Target, a Bacteroidota dinitrogenase iron-molybdenum cofactor biosynthesis domain-containing protein: MNKKIAIPVEGGLLCAHFGHCEQFYFAEIENGEIVKEETITPPEHQPGVYPAWVKQQGATVVIAGGIGGKAKDLFAKESISIYAGIGTSEPRKLVEAFIDGALSILEGTCNHDHEHHNCGH

Starting antibody Fv: VH: QVQLVQSGAEVKKPGSSVKVSCKASGYTFTRFTISWVRQAPGQGLEWIGGIILRRGKINYNAKFQGRVTITVDKSTTTAYMELSSLRSEDTAVYFCARINRFVDEDNKPVWGQGTTVTVSS VL: DIQMTQSPSSLSASVGDRVTITCKASQSIHDDLAWYQQKPGKAPKFLIYAADNLDSGVPDRFSGSGSGTDFTLTISSLQPEDFATYFCQQLFSVRSTFGQGTKLEIK

Predicted starting complex, target first:
């Protein structure tokens, strides 16, 4: 089973908050290895646009920092596994930790659950 | 062919130590996790600990705190688990396993054959 | 650590029966759950990954379902070779844990 992982990024790092991302980093994994990477600018942000668009890119997994319950529900409707609460880091390192089963070790000290609030701390 | 081959059975006295080896072959040793799991007679599987080789990170089950040491020799692609201060309840079959959360046709779980450790006076 | 509670601990059934084994996690593990079959004196045999994906070569009478905290293994029509012990394992964390097992015995 091949996986494609999407990671919202800002300034080349995992966004602290999902709704403020500038781009999405994508990695395709085959046989436990990253075989393709790209960073794509998503369409203009509107409610519900990102989960549907991420699905359209073929991603089945999202790794995120802070993310609201509504957004999590929308990813679940698209059959996308969402791994949230992860501290800001380089997206390739996050994909490598996912492959190793080590994302839970990377749960960040900067995790914020303010879904309705500005997350620009 | 991915393969994990363990050292042979051991009979030990209470208070002594045992060191079980696990020789890996057929894959890139440093890119995967090795886990140690035991099974007492008639009982379930109990995770002892594991090492994420790519990160050099070792994790132990708190139940074995202070008694277990996991090491690796990268040059021989061999993992070791040492359990000290043995008690009769440590009598079990000890398995090493390459078990990643990211599973596909080419990254299936692989188990060693098991090493029986008997602790008796 | 994430606790995995498996039930029942044992189950008696006849060839041809449908059986269901459940596994409950102490916190959400998404779909990061595997099922294993183990026969006496053998290492565990991998059956299902990501809660509901059969490993290649596993008969289609086996199925898995669930997400979050509640998971189910179902065998739709038992065969003689299915009498074994079954375990769930969470793979959400590298600090992995197993259910206590369900021994499936012939009635």

Binder residues carry H: (heavy) or L: (light) and are numbered sequentially along each chain; target residues have no prefix. The site combines the aromatic Y83, on a strand, and F98, on a helix, with the acidic E33, E96 and D100 and a loop at G101. Initially, H:R101 and H:F102 cover F98, while both chains meet Y83. All structures, and all gains, losses and ties, are computed rather than measured.

## Round 1

Our model suggests that L:D32Y with L:F92E greatly enhances recognition of the target. L:Y32 gives up the aspartate's hydrogen bond to Y83 and only grazes K3, Y83 and F98. L:E92 supplies a bond to Y83 that phenylalanine cannot make, while still lying against it and reaching S104. Elsewhere, H:R54 gains a salt bridge with E33. Either mutation could drive the gain, and both enter the incumbent, the best design so far.

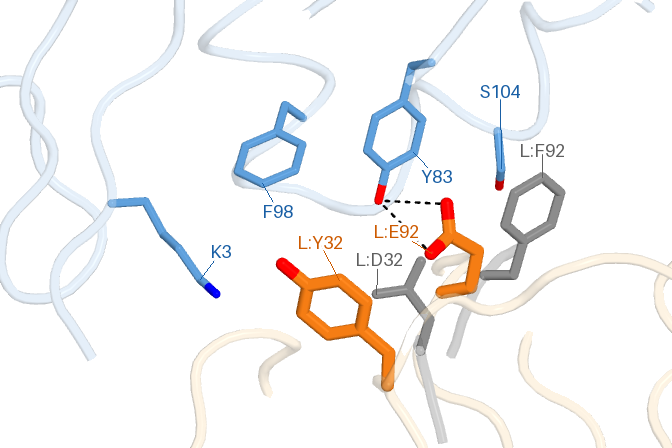
L:F92E and L:D32Y beside K3, Y83, F98 and S104, with old side chains gray, new ones orange and target residues blue. These views use one predicted model apiece and draw its polar contacts as dashes; the text follows the consensus of the predictions, so the two can differ.

## Round 2

With H:R55Y and H:V103Y, the binder is expected to bind less tightly than the incumbent. H:R55 rests against E96 and forms a salt bridge with D100; tyrosine instead hydrogen-bonds to the A97 backbone. H:103 only skims M1 either way. Removing a positive charge beside two acids is the likelier cost, and neither mutation is kept.

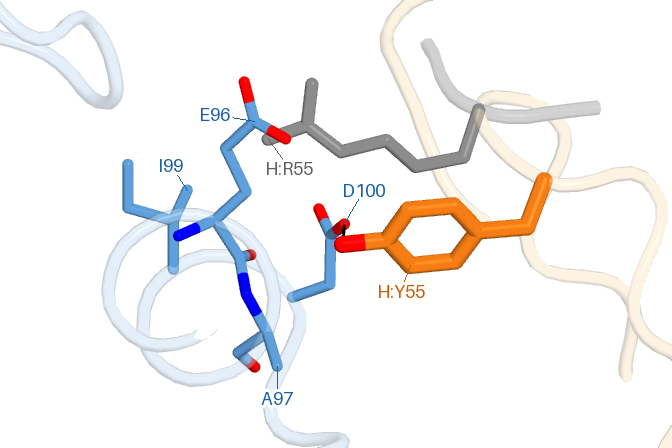
H:R55Y near E96, A97 and D100.

## Round 3

The predicted effect of H:R101K with L:R95P is strongly unfavorable. In the incumbent, H:R101 hydrogen-bonds to Y83 and the F98 backbone, and L:R95 leans on I105. The variant cannot be placed reliably and is dropped. Lysine offers fewer hydrogen bonds and proline may reshape the light-chain loop, but their effects cannot be separated.

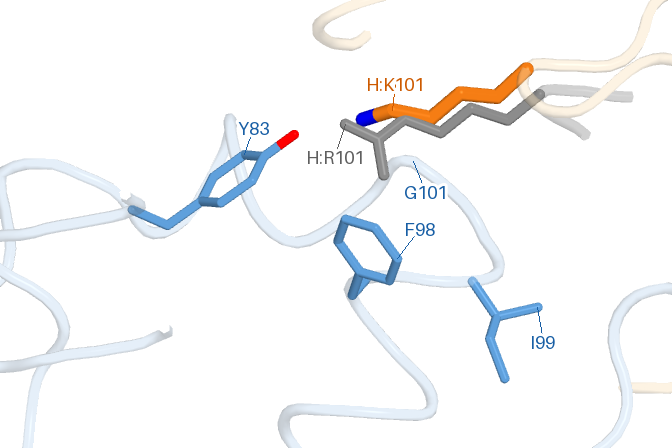
H:R101K, overlaid on the earlier design's pose, near Y83, F98 and G101.

## Round 4

Our model suggests that L:Y32L with L:R95Y leaves recognition about the same. L:L32 brushes Y83, replacing contacts that are already faint, and L:Y95 takes over the packing against I105. That contact apparently needs no charge. The incumbent stays.

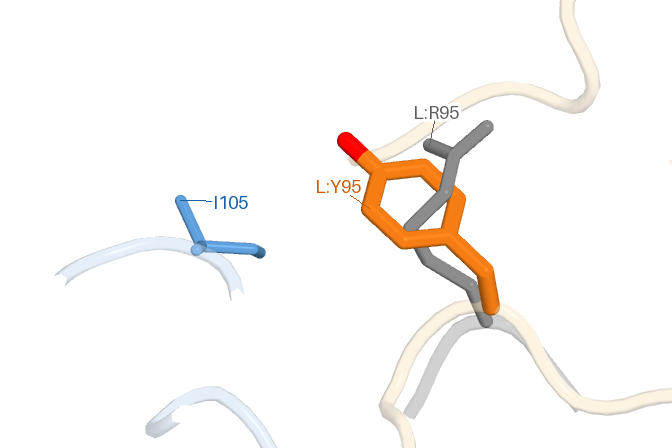
L:R95Y beside I105.

## Round 5

With H:R101W and L:H30D, binding is expected to be far weaker. Both original residues hydrogen-bond to Y83, and L:H30 also bonds to the I82 backbone. No dependable arrangement emerges for the variant, which is discarded. A bulky indole and a short acid may be poor substitutes in this polar network.

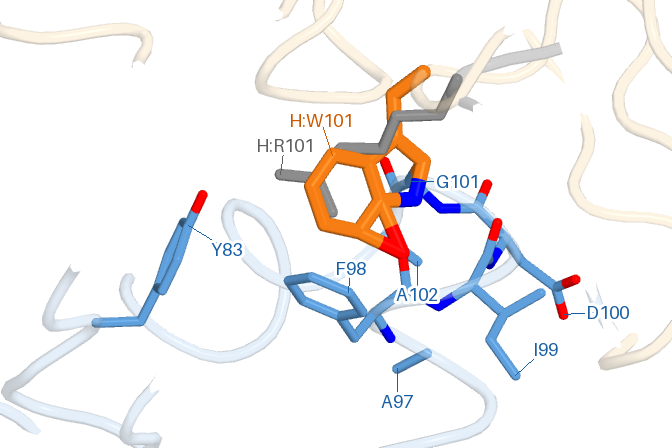
H:R101W near Y83, F98 and G101.

## Round 6

The computed effect of H:I52R with L:E92F is strongly unfavorable, so neither is retained. H:I52 sits against D100, and L:E92 bonds to Y83; the new contacts are uncertain. Phenylalanine cannot keep that bond, although the starting design accommodates it. Arginine might crowd D100 despite its complementary charge.

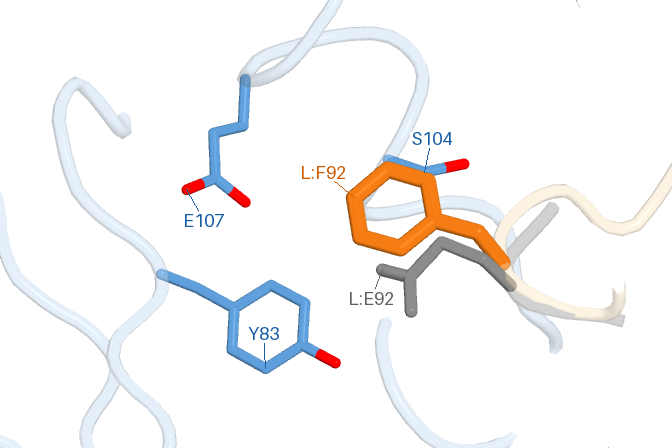
L:E92F near Y83, S104 and E107.

## Round 7

Our model suggests that H:F102R with L:R95K severely hinders recognition. H:F102 nestles against K3, F98 and I99, while L:R95 touches I105. The variant has no trustworthy placement and is rejected. A plausible cause is the charge that H:R102 would bring to a largely hydrophobic patch beside a lysine.

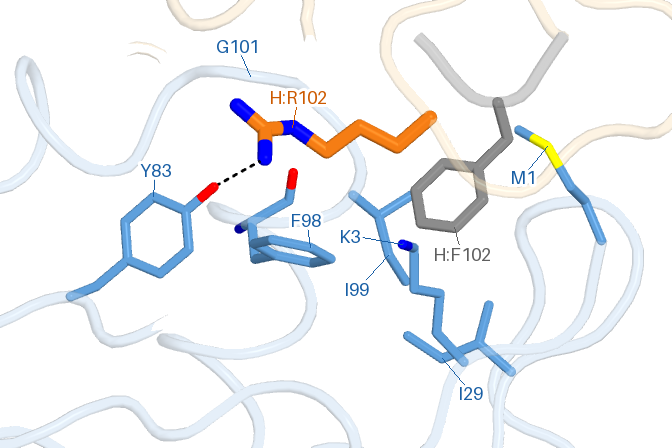
H:F102R near K3, I29, F98 and I99.

## Round 8

With H:F102L and L:V94P, the binder is expected to bind less tightly. Leucine keeps F98 and I99 and trades K3 for I29. L:P94 still touches G101 but loses valine's backbone hydrogen bond to it. Proline lacks an amide hydrogen and restricts the backbone, making it the likelier culprit. The incumbent stands.

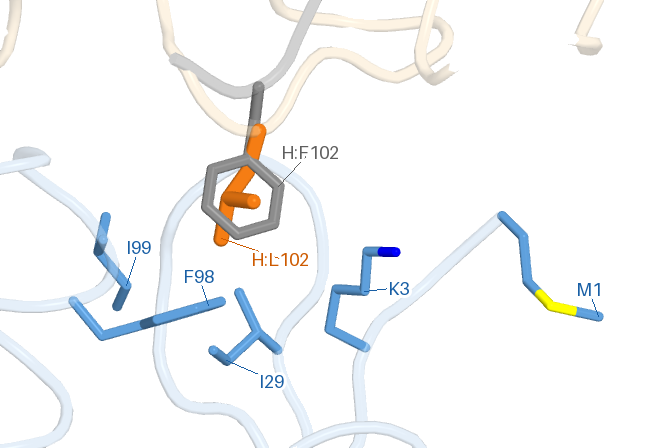
H:F102L near K3, I29, F98 and I99.

## Round 9

The predicted effect of H:R31K with H:F102L is favorable. H:K31 loses arginine's bond to the N31 backbone but keeps the E33 salt bridge and adds packing there. H:L102 lets go of K3 while holding F98 and I99. Elsewhere, H:R55 gains a salt bridge with E96, and L:Y32 settles against F98. Both mutations join the incumbent, which strengthens the suspicion of proline in round 8.

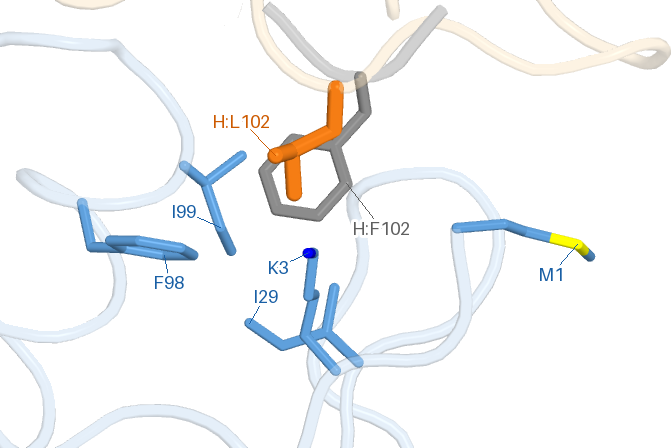
H:F102L with M1, K3, I29, F98 and I99.

## Round 10

Our model suggests that H:D106Y with L:E92Y sharply hinders recognition. H:D106 hardly reaches N31, whereas L:E92 both bonds to and lies against Y83. The variant's contacts are unresolved, and it is dropped. As in round 6, exchanging that glutamate for a ring may be costly, though neither round isolates the change.

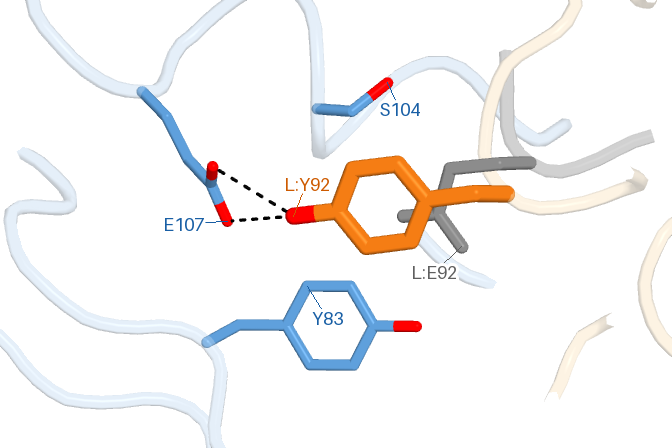
L:E92Y near Y83, S104 and E107.

## Round 11

With H:K31R and L:V94M, weaker binding is expected, and the incumbent remains. The E33 salt bridge and G101 backbone bond both survive, but H:R31 no longer packs against E33, nor L:M94 against G101. The larger side chains seem to fit less snugly.

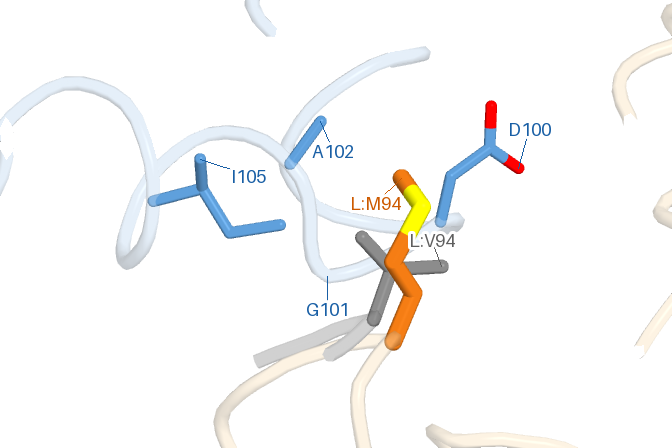
L:V94M near G101, A102 and I105.

## Round 12

The computed effect of H:K31N with L:H30Y is strongly unfavorable. The variant cannot be positioned with confidence and is set aside. Neutral asparagine cannot reproduce lysine's salt bridge with E33, and tyrosine may be too large where histidine fits against S81 and bonds to Y83.

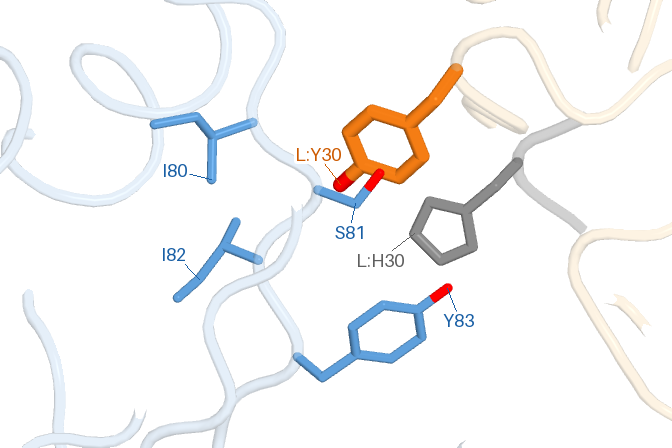
L:H30Y near S81, I82 and Y83.

## Round 13

Our model suggests that H:R55W with L:H30I greatly hinders recognition. Tryptophan lies against E96 and A97 but forfeits arginine's salt bridges with E96 and D100. Isoleucine loses histidine's bond to Y83 and only grazes that strand. Hydrophobic bulk appears not to repay these polar losses, and neither mutation is kept.

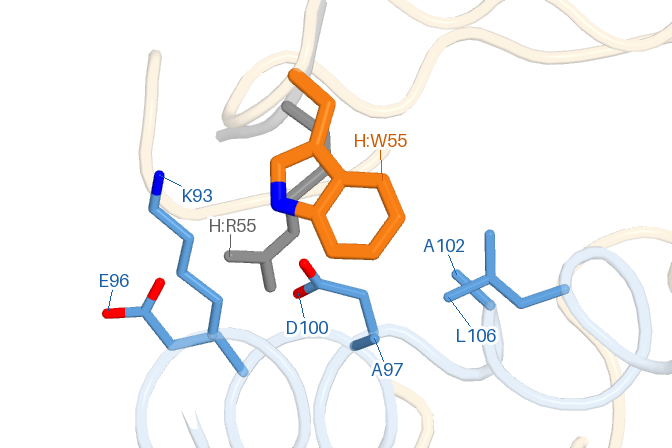
H:R55W near E96, A97 and D100, with the old binder overlaid on the new pose.

## Round 14

With H:R55N and H:D104V, the binder is expected to bind less tightly. Asparagine loses both salt bridges and scarcely reaches D100, while valine preserves aspartate's packing against M1. H:R54 switches its salt bridge from E33 to D100, as it does in rounds 2 and 13, apparently without making up for H:R55. The incumbent holds.

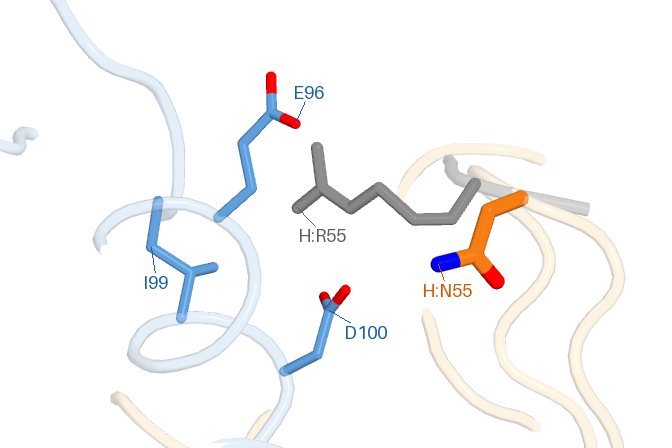
H:R55N near E96, I99 and D100.

## Round 15

The predicted effect of H:K57R with H:R101K is favorable, and both are carried forward. Neither residue at H:57 contacts the target consistently. H:K101 keeps the Y83 bond and F98 packing but loses the F98 backbone bond and the G101 contact, while H:L102 picks up K3. These contacts do not readily explain the gain. Lysine's acceptance here points toward L:R95P as the problem in round 3, although the backgrounds differ.

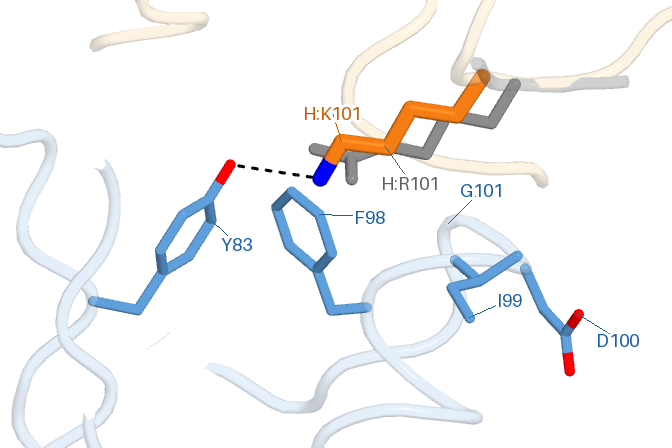
H:R101K near Y83, F98 and G101.

## Round 16

Our model suggests that H:K31Y with H:K101I severely hinders recognition. No reliable binding geometry emerges, and the incumbent stays. Tyrosine cannot form the E33 salt bridge, and isoleucine's side chain cannot hydrogen-bond to Y83, so either loss could contribute.

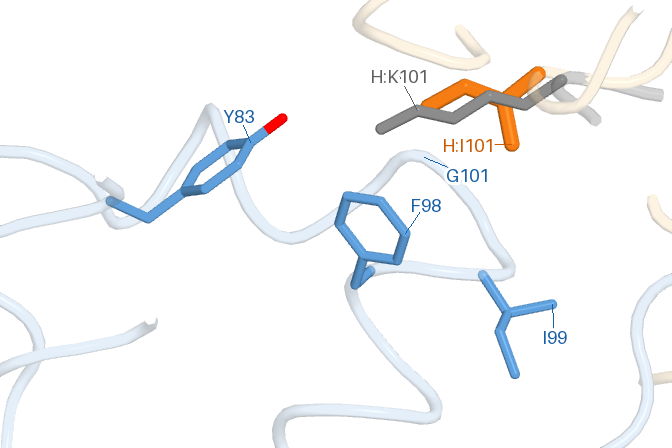
H:K101I near Y83, F98 and G101.

## Round 17

With H:L102Y and L:Q27Y, binding is expected to be far weaker, and both are rejected. H:Y102 leaves F98 for I29, N31 and G32, keeping K3 and bonding to the M1 backbone. H:K31 also loses its E33 salt bridge. L:27 makes no lasting contact either way, so the displaced tyrosine at H:102 is the likelier cause.

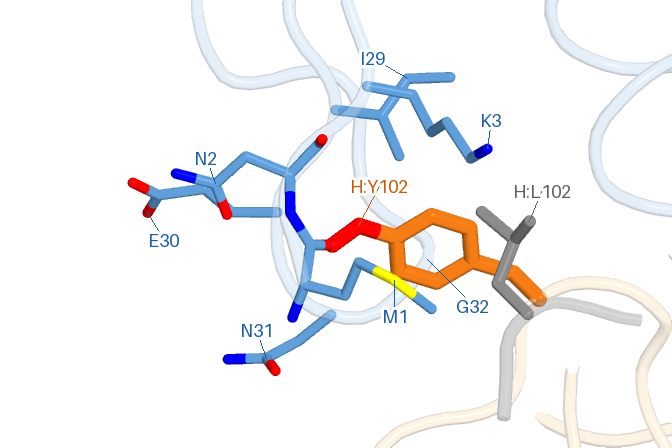
H:L102Y near M1, K3, I29, N31 and G32.

## The resulting design

The best design overall comes from round 15: VH: QVQLVQSGAEVKKPGSSVKVSCKASGYTFTKFTISWVRQAPGQGLEWIGGIILRRGRINYNAKFQGRVTITVDKSTTTAYMELSSLRSEDTAVYFCARINKLVDEDNKPVWGQGTTVTVSS VL: DIQMTQSPSSLSASVGDRVTITCKASQSIHDYLAWYQQKPGKAPKFLIYAADNLDSGVPDRFSGSGSGTDFTLTISSLQPEDFATYFCQQLESVRSTFGQGTKLEIK

It carries H:R31K, H:K57R, H:R101K, H:F102L, L:D32Y and L:F92E. It is predicted to bind far better than the start, with a confidently modelled interface.

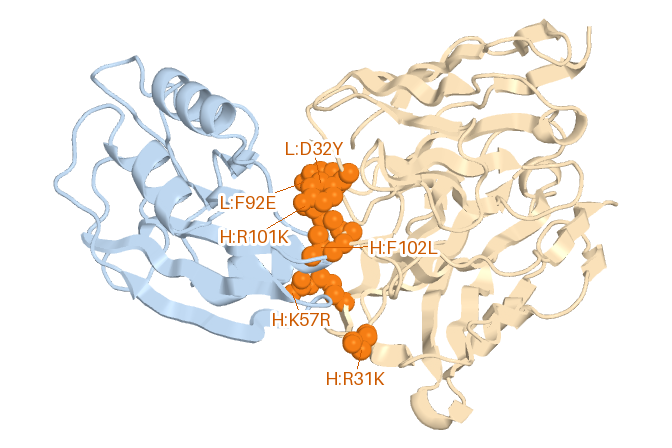
The final complex, with the target pale blue, the binder pale orange and side chains that differ from the start as orange spheres.

## What the target wants

Because the mutations come in pairs, preferences at single positions are inferences. The predictions favor positive charges facing the target's acids: lysine at H:31 for E33, and arginine at H:55 for E96 and D100. Around Y83 they favor hydrogen-bonding side chains, namely H:K101, L:H30 and L:E92. F98 suits a nonpolar partner such as leucine at H:102, with L:Y32 alongside, and G101 suits valine at L:94, which offers both packing and a backbone bond.

The predictions argue against neutral residues at H:31, H:55 or H:101, arginine or tyrosine at H:102, rings at L:92, replacement of L:H30, and proline at L:94 or L:95.